Biochemist: How does an antibody grip a surface where acidic and basic side chains, all comfortable in water, mingle with small uncharged patches? That is the problem posed by this site on a heavy-metal-associated domain-containing protein from Pseudomonadota.

The target sequence is: MTDGAENKVTLKVEGMTCGHCVGRVQKALDAAPGVISAKVDLDSGTAEISYGAETDIAKLAEIVTESGYPAQAA

The starting antibody Fv is: VH: QVQLLESGGGLVQPGGSLRLSCAASGFTFSDYGLSWVRQAPGKGLEWVSGIFPGGGPTYYADSVKGRFTISRDNSKNTLYLQMNSLRAEDTAVYYCARDSEGSPSFSESGYWGQGTLVTVSS VL: QSVLTQPPSASGTPGQRVTISCSGSSSKFASRYISWYQQLPGTAPKLLIYKDDERPSGVPDRFSGSKSGTSASLAISGLQSEDEADYYCSALDVSTITVVFGGGTKLTVL

Predicted complex (target, then binder):
């Protein structure tokens, strides 16, 4: 029995202006409990996140915001 | 070694304006989020405003939105709060705060100044 | 905007363990990071706990944080007279990107 249904969210992430910014956001998401995968995109200013039951959208937005880049669900 | 020193408090009449400053040292100023937190006499803490690293986005509590403006001058390592249309309920000690180590936002305030008193009275 | 509710007071005797609660009105409270601050009389607040249960350098391990359901707790073990202070919980409201403090708890050491 798998409870591995993936949830996905796209966060709008403000203030990312360079590769260092993307790296900080990506690193914060890769370390976050419950994140399956994350794709941070500088050009669109977004993070596409697949996640499991250990986390939720508000927590993911909080994690990215705390890395220095305010984030909200798109 | 992190230091935050507020100044610019004082007595002002309702409807008046005042600008607070917070001089920062001991860290790379532009790398951190900063905030203003106030405390009315005998009351609890109230977050007022925050600004993200660099020249980042600014955010305000509803109680001050439209009247107060947070800004920073990274070349002078100084945070500002411009307070307009002051009211008696704005009377408080105003603290400058920086986020905690490794969290460059304003969600957690790891370093605080000693505060500056603003009194709004006729 | 989120509201964080704390009891207005708490008390204990030296050596005891006391807890101070912080409850949220949001259905997502369990997933939010809670911070705790200590404010000694006449001083600026000091960060005591962040990210629910982490201590900054220099904070004694007799201070601990936990969170379960819609409630978070600050625990102080081995209570000392210098722990007499006001204590505040805090969280980020992610929808507005604003910070909310609880109303504060005055701890008296008897």
């Amino acid at each position: 029995m798998t409870d591995g249904a993936e949830n996905k969210v796209t966060l709008k992430v403000e203030g990312m202006t360079c590769g260092h910014c993307v790296g900080r956001v990506q690193k914060a998401l890769d370390a976050a409990p419950g994140v399956i995968s994350a794709k941070v995109d500088l050009d669109s200013g977004t993070a596409e996140i697949s996640y499991g039951a250990e986390t939720d959208i508000a927590k993911l937005a909080e994690i990215v915001t705390e890395s220095g880049y305010p984030a909200q669900a798109a | 070694q992190v230091q935050l020193l507020e100044s610019g408090g004082g007595l002002v009449q309702p409807g008046g304006s005042l600008r607070l400053s917070c001089a920062a040292s001991g860290f790379t100023f532009s790398d951190y989020g900063l905030s203003w937190v106030r405390q009315a006499p005998g009351k609890g803490l109230e977050w007022v405003s925050g600004i993200f690293p660099g020249g980042g986005p600014t955010y305000y509590a509803d109680s001050v939105k439209g009247r107060f403006t947070i800004s920073r001058d990274n070349s002078k390592n100084t945070l500002y709060l411009q307070m307009n249309s002051l009211r008696a309920e704005d009377t408080a000690v105003y603290y400058c705060a920086r986020d905690s180590e490794g969290s460059p936002s304003f969600s957690e305030s790891g370093y605080w100044g000693q505060g500056t008193l603003v009194t709004v009275s006729s | 905007q989120s509201v964080l509710t704390q009891p207005p007071s708490a008390s204990g005797t030296p050596g005891q363990r006391v807890t101070i609660s912080c409850s949220g009105s949001s259905s997502k409270f369990a997933s939010r990071y809670i911070s705790w601050y200590q404010q000694l009389p006449g001083t600026a607040p000091k960060l005591l706990i962040y990210k629910d249960d982490e201590r900054p350098s220099g904070v004694p391990d007799r201070f601990s944080g936990s969170k379960s359901g819609t409630s978070a707790s600050l625990a102080i073990s081995g209570l000392q007279s210098e722990d007499e202070a006001d204590y505040y919980c805090s969280a980020l409201d992610v929808s507005t990107i604003t910070v909310v403090f609880g109303g504060g708890t005055k701890l008296t050491v008897l």

Structural biologist: Every structure and binding outcome here is computed, not measured. H: and L: mark the binder's heavy and light chains, and target residues have no prefix. Numbering runs sequentially along each chain, following no antibody scheme. Each trial is made from, and compared with, the best design so far, called the reference.

Biochemist: True or false: H:S103P + L:L92G makes the antibody a weaker binder.

Structural biologist: True, it is predicted to become far weaker. In the reference, H:S103 in CDR-H3 only grazes E66, while L:L92 in CDR-L3 rests against T65. The variant cannot be placed reliably. Proline restricts the backbone and glycine removes a nonpolar side chain, so either replacement could be responsible.

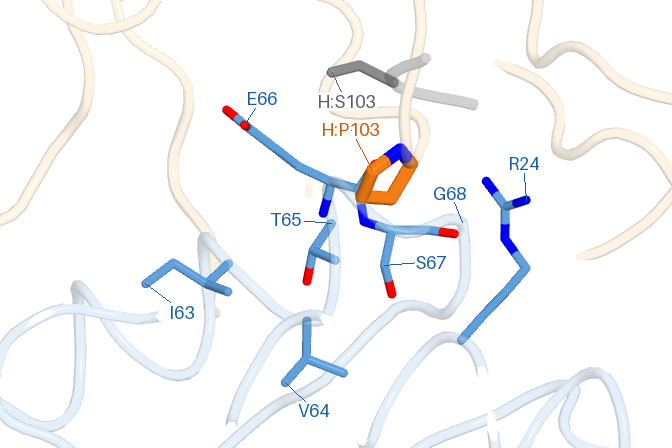
H:S103P is overlaid on the earlier pose near T65, E66 and S67, with the old side chain gray, the new one orange and target residues blue. Each close-up shows one of several predicted models, with close polar atoms joined by dashes; a bond that most other predictions lack is treated as absent in the text.

Biochemist: Is H:F52I + L:Y33N an upgrade or a downgrade for binding?

Structural biologist: A predicted downgrade. H:F52 in CDR-H2 covers T65, G68 and P70. L:Y33 in CDR-L1 lies along K59, E62 and E66, with a backbone hydrogen bond to E62. No dependable complex emerges for the variant. Losing broad aromatic surfaces probably hurts, though the trial cannot divide the blame.

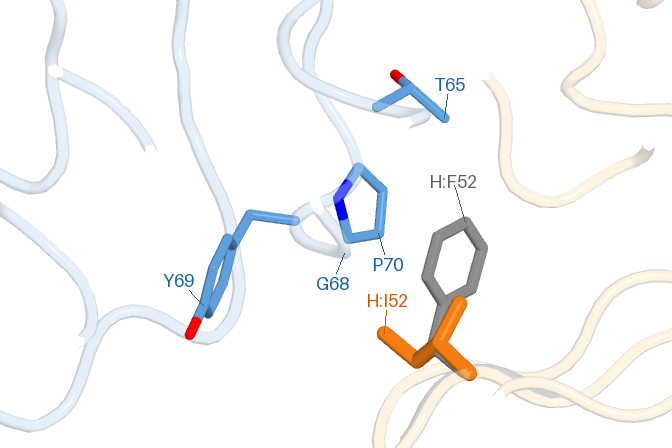
H:F52I is overlaid on the earlier pose beside T65, G68 and P70.

Biochemist: Does H:P57S make the binder stick better?

Structural biologist: No, modelled binding gets worse. This CDR-H2 proline sits against P70, and with serine the binding geometry is uncertain. At this stage the interface may depend on that nonpolar contact, or on proline's stiffness.

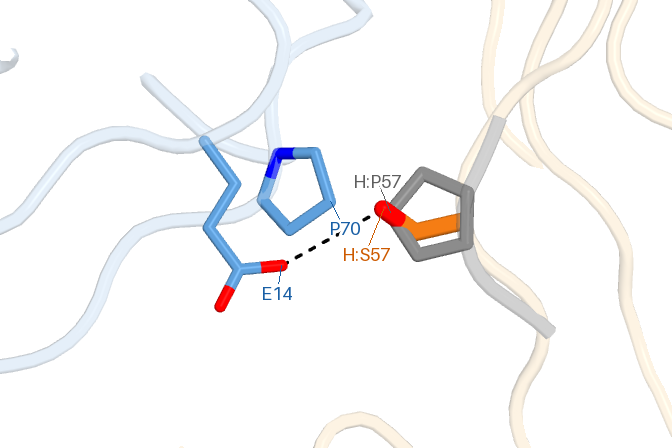
H:P57S is shown with E14 and P70.

Biochemist: Does H:F52A bring about stronger binding than the reference has?

Structural biologist: No, predicted binding weakens greatly, and there is no trustworthy pose. Alanine's methyl group presumably cannot span the surface that phenylalanine covers across T65, G68 and P70. The starting design remains the reference.

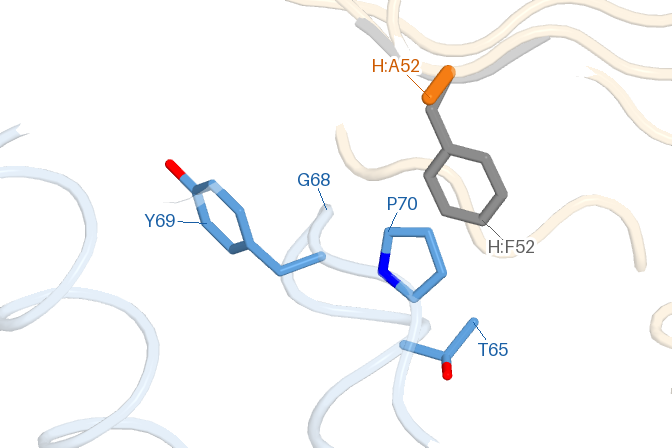
H:F52A is overlaid on the earlier pose beside T65, G68 and P70.

Biochemist: Would you expect H:S105I to loosen the binder's hold?

Structural biologist: Yes, the computed hold loosens. This CDR-H3 serine just brushes T65 and E66. The variant's contacts cannot be assigned with confidence, but a bulky, branched isoleucine may crowd the loop where it approaches the target helix.

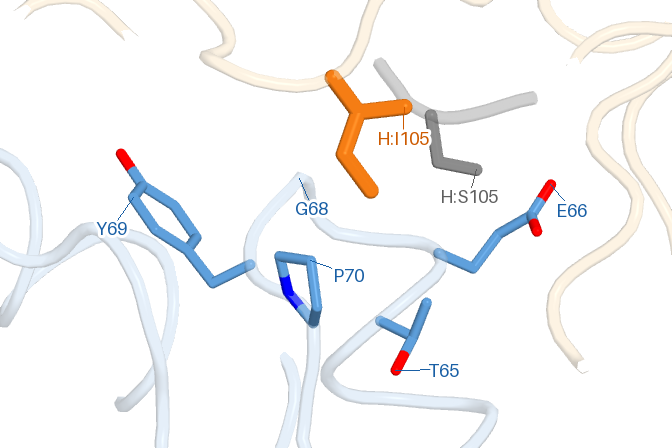
H:S105I is shown near T65, E66 and G68.

Biochemist: What's the binding verdict on H:E108R + L:Y33F?

Structural biologist: Favorable: stronger predicted binding, and this becomes the reference. H:E108 in CDR-H3 puts a negative charge near E66, whereas arginine forms salt bridges with E62 and E66 and lies against E66. L:F33 still rests on K59 and E62, but lacks the tyrosine's E66 contact and backbone hydrogen bond to E62.

Elsewhere, H:P53 meets G68, L:L92 meets E62 and L:I97 meets T65, while L:S31 lets go of K59. Turning repulsion into attraction is a plausible explanation, although neither replacement is tested alone.

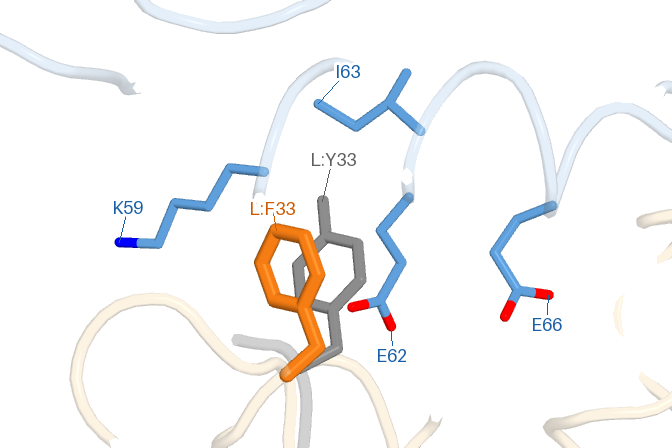
L:Y33F is shown with K59, E62, I63 and E66.

Biochemist: True or false: H:S105G weakens binding.

Structural biologist: False, binding is predicted to strengthen, and the glycine is carried forward. In the current reference, the serine touches E66 and hydrogen-bonds to it. Glycine instead bonds to E66 backbone to backbone, and H:S107 gains a backbone hydrogen bond to the same residue. Having no side chain probably lets the loop fit more closely against the helix.

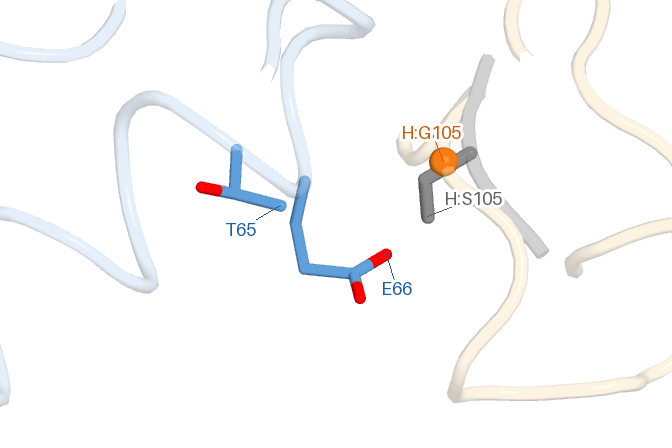
H:S105G is shown with T65 and E66.

Biochemist: Is the H:Y59M variant an upgrade or a downgrade?

Structural biologist: A downgrade in modelled binding. H:Y59 in CDR-H2 hydrogen-bonds to E14 and leans on P70. Methionine, flexible and without a hydroxyl, keeps no consistent contact, which likely explains the loss. The framework residue L:K67 also comes near the similarly charged K59.

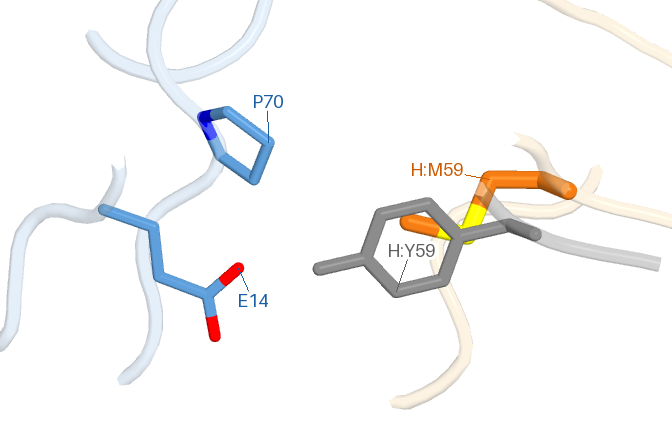
H:Y59M is shown with E14 and P70.

Biochemist: In your view, does H:F52Y help the binder stick?

Structural biologist: No, it makes predicted binding much worse. Only a hydroxyl is added to the ring covering T65, G68 and P70, yet no reliable pose remains. I infer that this spot has no room for the hydroxyl, or buries it without a partner. Given the alanine result too, both size and nonpolar character seem to matter.

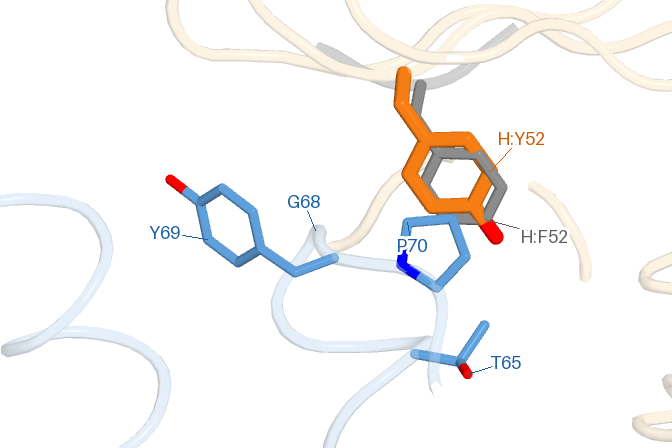
H:F52Y is shown with T65, G68, Y69 and P70.

Biochemist: Does H:P104L give stronger binding than the reference?

Structural biologist: Yes, stronger binding is predicted, so the leucine stays. Proline at this CDR-H3 position touches S67 and G68. Leucine keeps S67, reaches R24 and makes a backbone-to-backbone hydrogen bond with E66. H:G105 still bonds to E66, though no longer through both backbones. Leucine offers a longer nonpolar side chain and the amide hydrogen that proline lacks, and both may help.

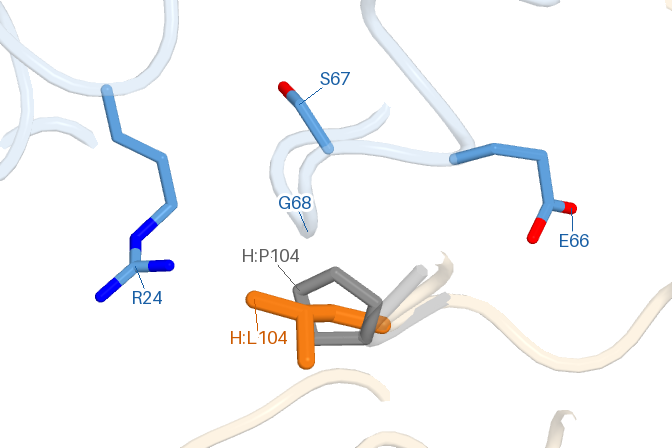
H:P104L is shown with R24, E66, S67 and G68.

Biochemist: Would you expect H:D99P + L:I97M to loosen the hold?

Structural biologist: No, the modelled hold tightens, and both replacements enter the reference. H:D99 in CDR-H3 is another negative charge near E66, and proline removes it without making a lasting contact. In CDR-L3, L:I97 touches T65 and Q72, while methionine lies across T65, P70 and A71.

In addition, H:D31 gains a salt bridge with R24, L:F33 reaches I63, and L:V94 gains a backbone hydrogen bond to Q72. The H:G105 link to E66 returns to its backbone-to-backbone form. Reduced repulsion, better packing or both could account for the gain.

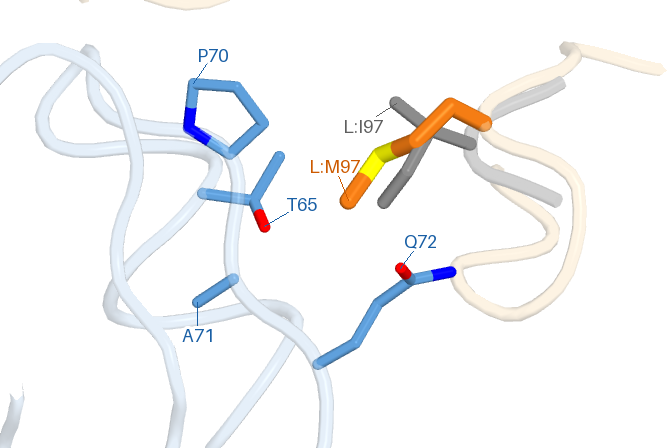
L:I97M is shown with T65, P70, A71 and Q72.

Biochemist: What's the verdict on H:G105K?

Structural biologist: Unfavorable: far weaker computed binding. Glycine holds its backbone against that of E66, whereas the lysine variant has no credible placement. A positive charge might look attractive near E62 and E66, but space or backbone shape apparently matters more here.

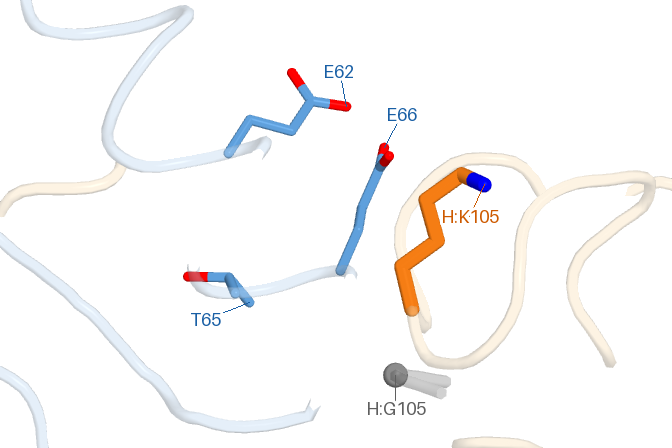
H:G105K is shown with E62, T65 and E66.

Biochemist: True or false: H:P57S, made on the present reference, weakens binding.

Structural biologist: False; predicted binding barely shifts, and proline is retained. It now rests against E14 and P70, and serine trades that packing for a hydrogen bond to E14, perhaps an even exchange. The same replacement hurts the starting design, so its cost seems to depend on the rest of the interface.

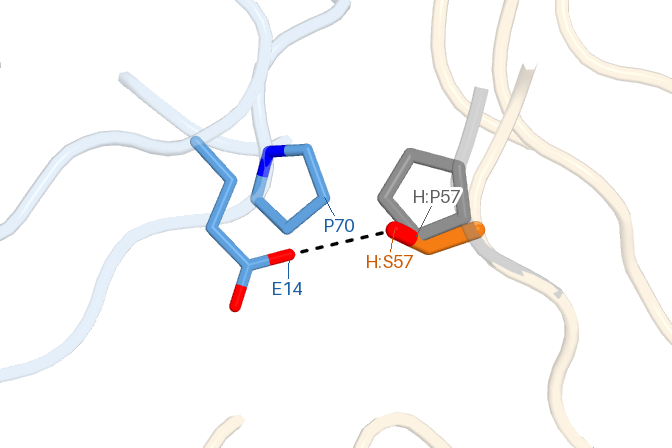
H:P57S is shown beside E14 and P70.

Biochemist: Is L:R32W an upgrade or a downgrade?

Structural biologist: Neither; the prediction is a sideways move, and the reference stands. This CDR-L1 arginine only skims E62, and tryptophan finds no stable contact. L:M97 meanwhile shifts from A71 to Q72. A large ring presumably adds little when it does not settle on the target.

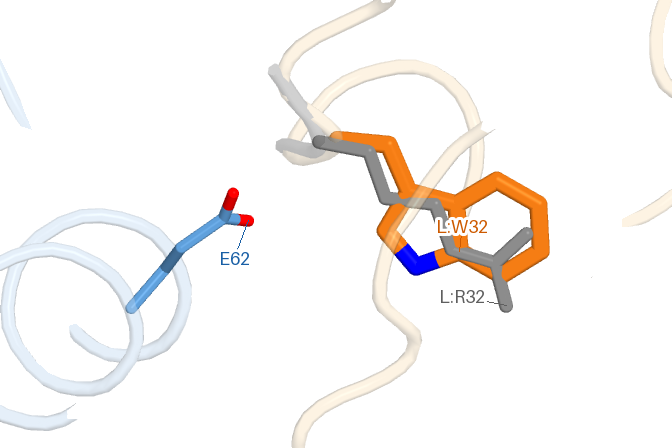
L:R32W is shown with E62.

Biochemist: Does H:G105D make the binder stick better?

Structural biologist: No, expected binding is far worse. In place of glycine's backbone bond to E66, there is no dependable pose to inspect. Aspartate could be repelled by E62 and E66, but since lysine also fares badly, the side chain's bulk or the loss of glycine's flexibility is the likelier shared cause.

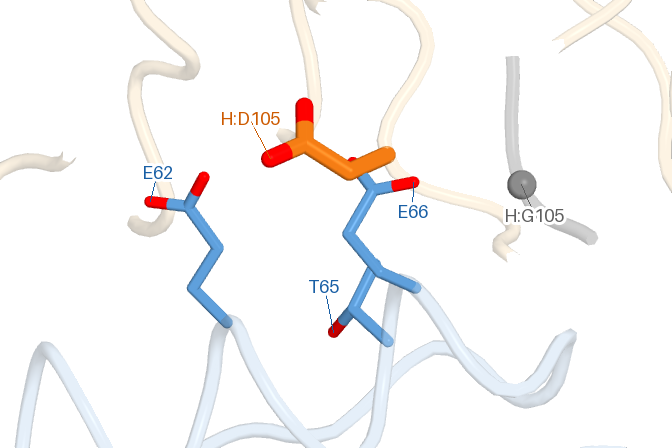
H:G105D is overlaid on the earlier pose near E62, T65 and E66.

Biochemist: Does H:Y59H + L:R32Q bring about stronger binding?

Structural biologist: No; predicted binding roughly matches the reference, and neither replacement is kept. By now H:Y59 only brushes E14 and P70, and histidine makes no persistent contact. Glutamine grazes E62 much as L:R32 does. The tyrosine may be easier to replace than in the methionine trial because its hydrogen bond to E14 is already gone.

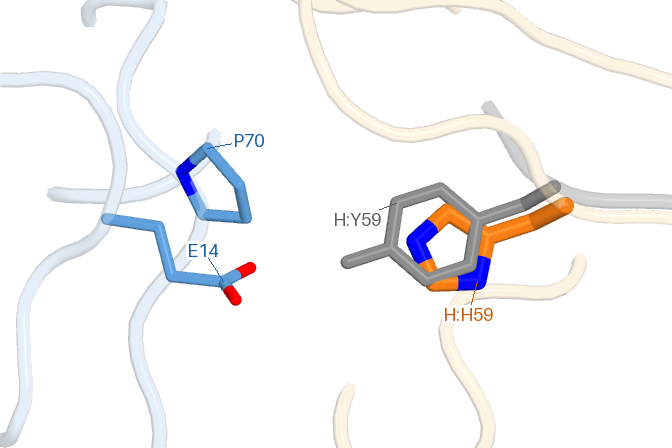
H:Y59H is shown with E14 and P70.

Biochemist: Which design comes out best overall?

Structural biologist: The one carrying H:D99P + H:P104L + H:S105G + H:E108R + L:Y33F + L:I97M. It is predicted to bind far better than the start, and its interface is modelled with confidence.

Its sequence is: VH: QVQLLESGGGLVQPGGSLRLSCAASGFTFSDYGLSWVRQAPGKGLEWVSGIFPGGGPTYYADSVKGRFTISRDNSKNTLYLQMNSLRAEDTAVYYCARPSEGSLGFSRSGYWGQGTLVTVSS VL: QSVLTQPPSASGTPGQRVTISCSGSSSKFASRFISWYQQLPGTAPKLLIYKDDERPSGVPDRFSGSKSGTSASLAISGLQSEDEADYYCSALDVSTMTVVFGGGTKLTVL

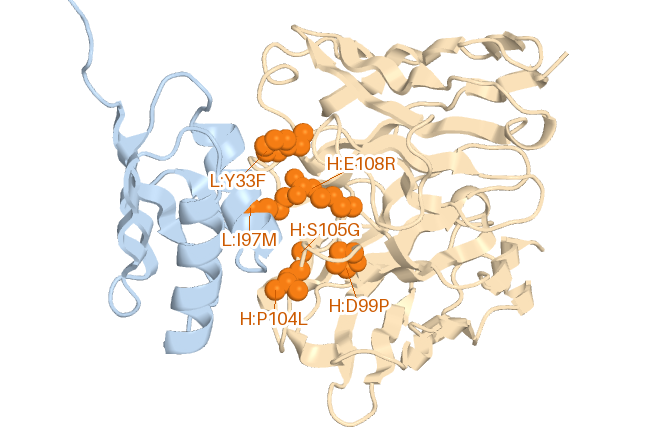
The whole final complex is shown with the target pale blue, the binder pale orange and side chains that differ from the start as orange spheres.

Biochemist: So what does this target want from a binder?

Structural biologist: The predictions favor a CDR-H3 that complements the acidic helix in charge and shape. H:R108 pairs with E62, H:S103 and H:S107 hydrogen-bond to E66, and the backbones of H:L104 and H:G105 meet that of E66. Nearby, R24 takes packing from H:L104 and a salt bridge from H:D31.

They also favor nonpolar cover around those polar contacts: H:F52 over T65, G68 and P70, L:M97 over T65, P70 and A71, and L:F33 along K59, E62 and I63. The evidence for H:R108, L:F33, H:P99 and L:M97 comes only from paired replacements. L:R32 appears tolerant of change, while the importance of H:P57 and H:Y59 seems to depend on context.

For predicted binding, avoid acidic side chains close to E66, avoid shrinking H:F52 or adding a hydroxyl to it, and leave H:G105 without a side chain, even one whose charge looks complementary.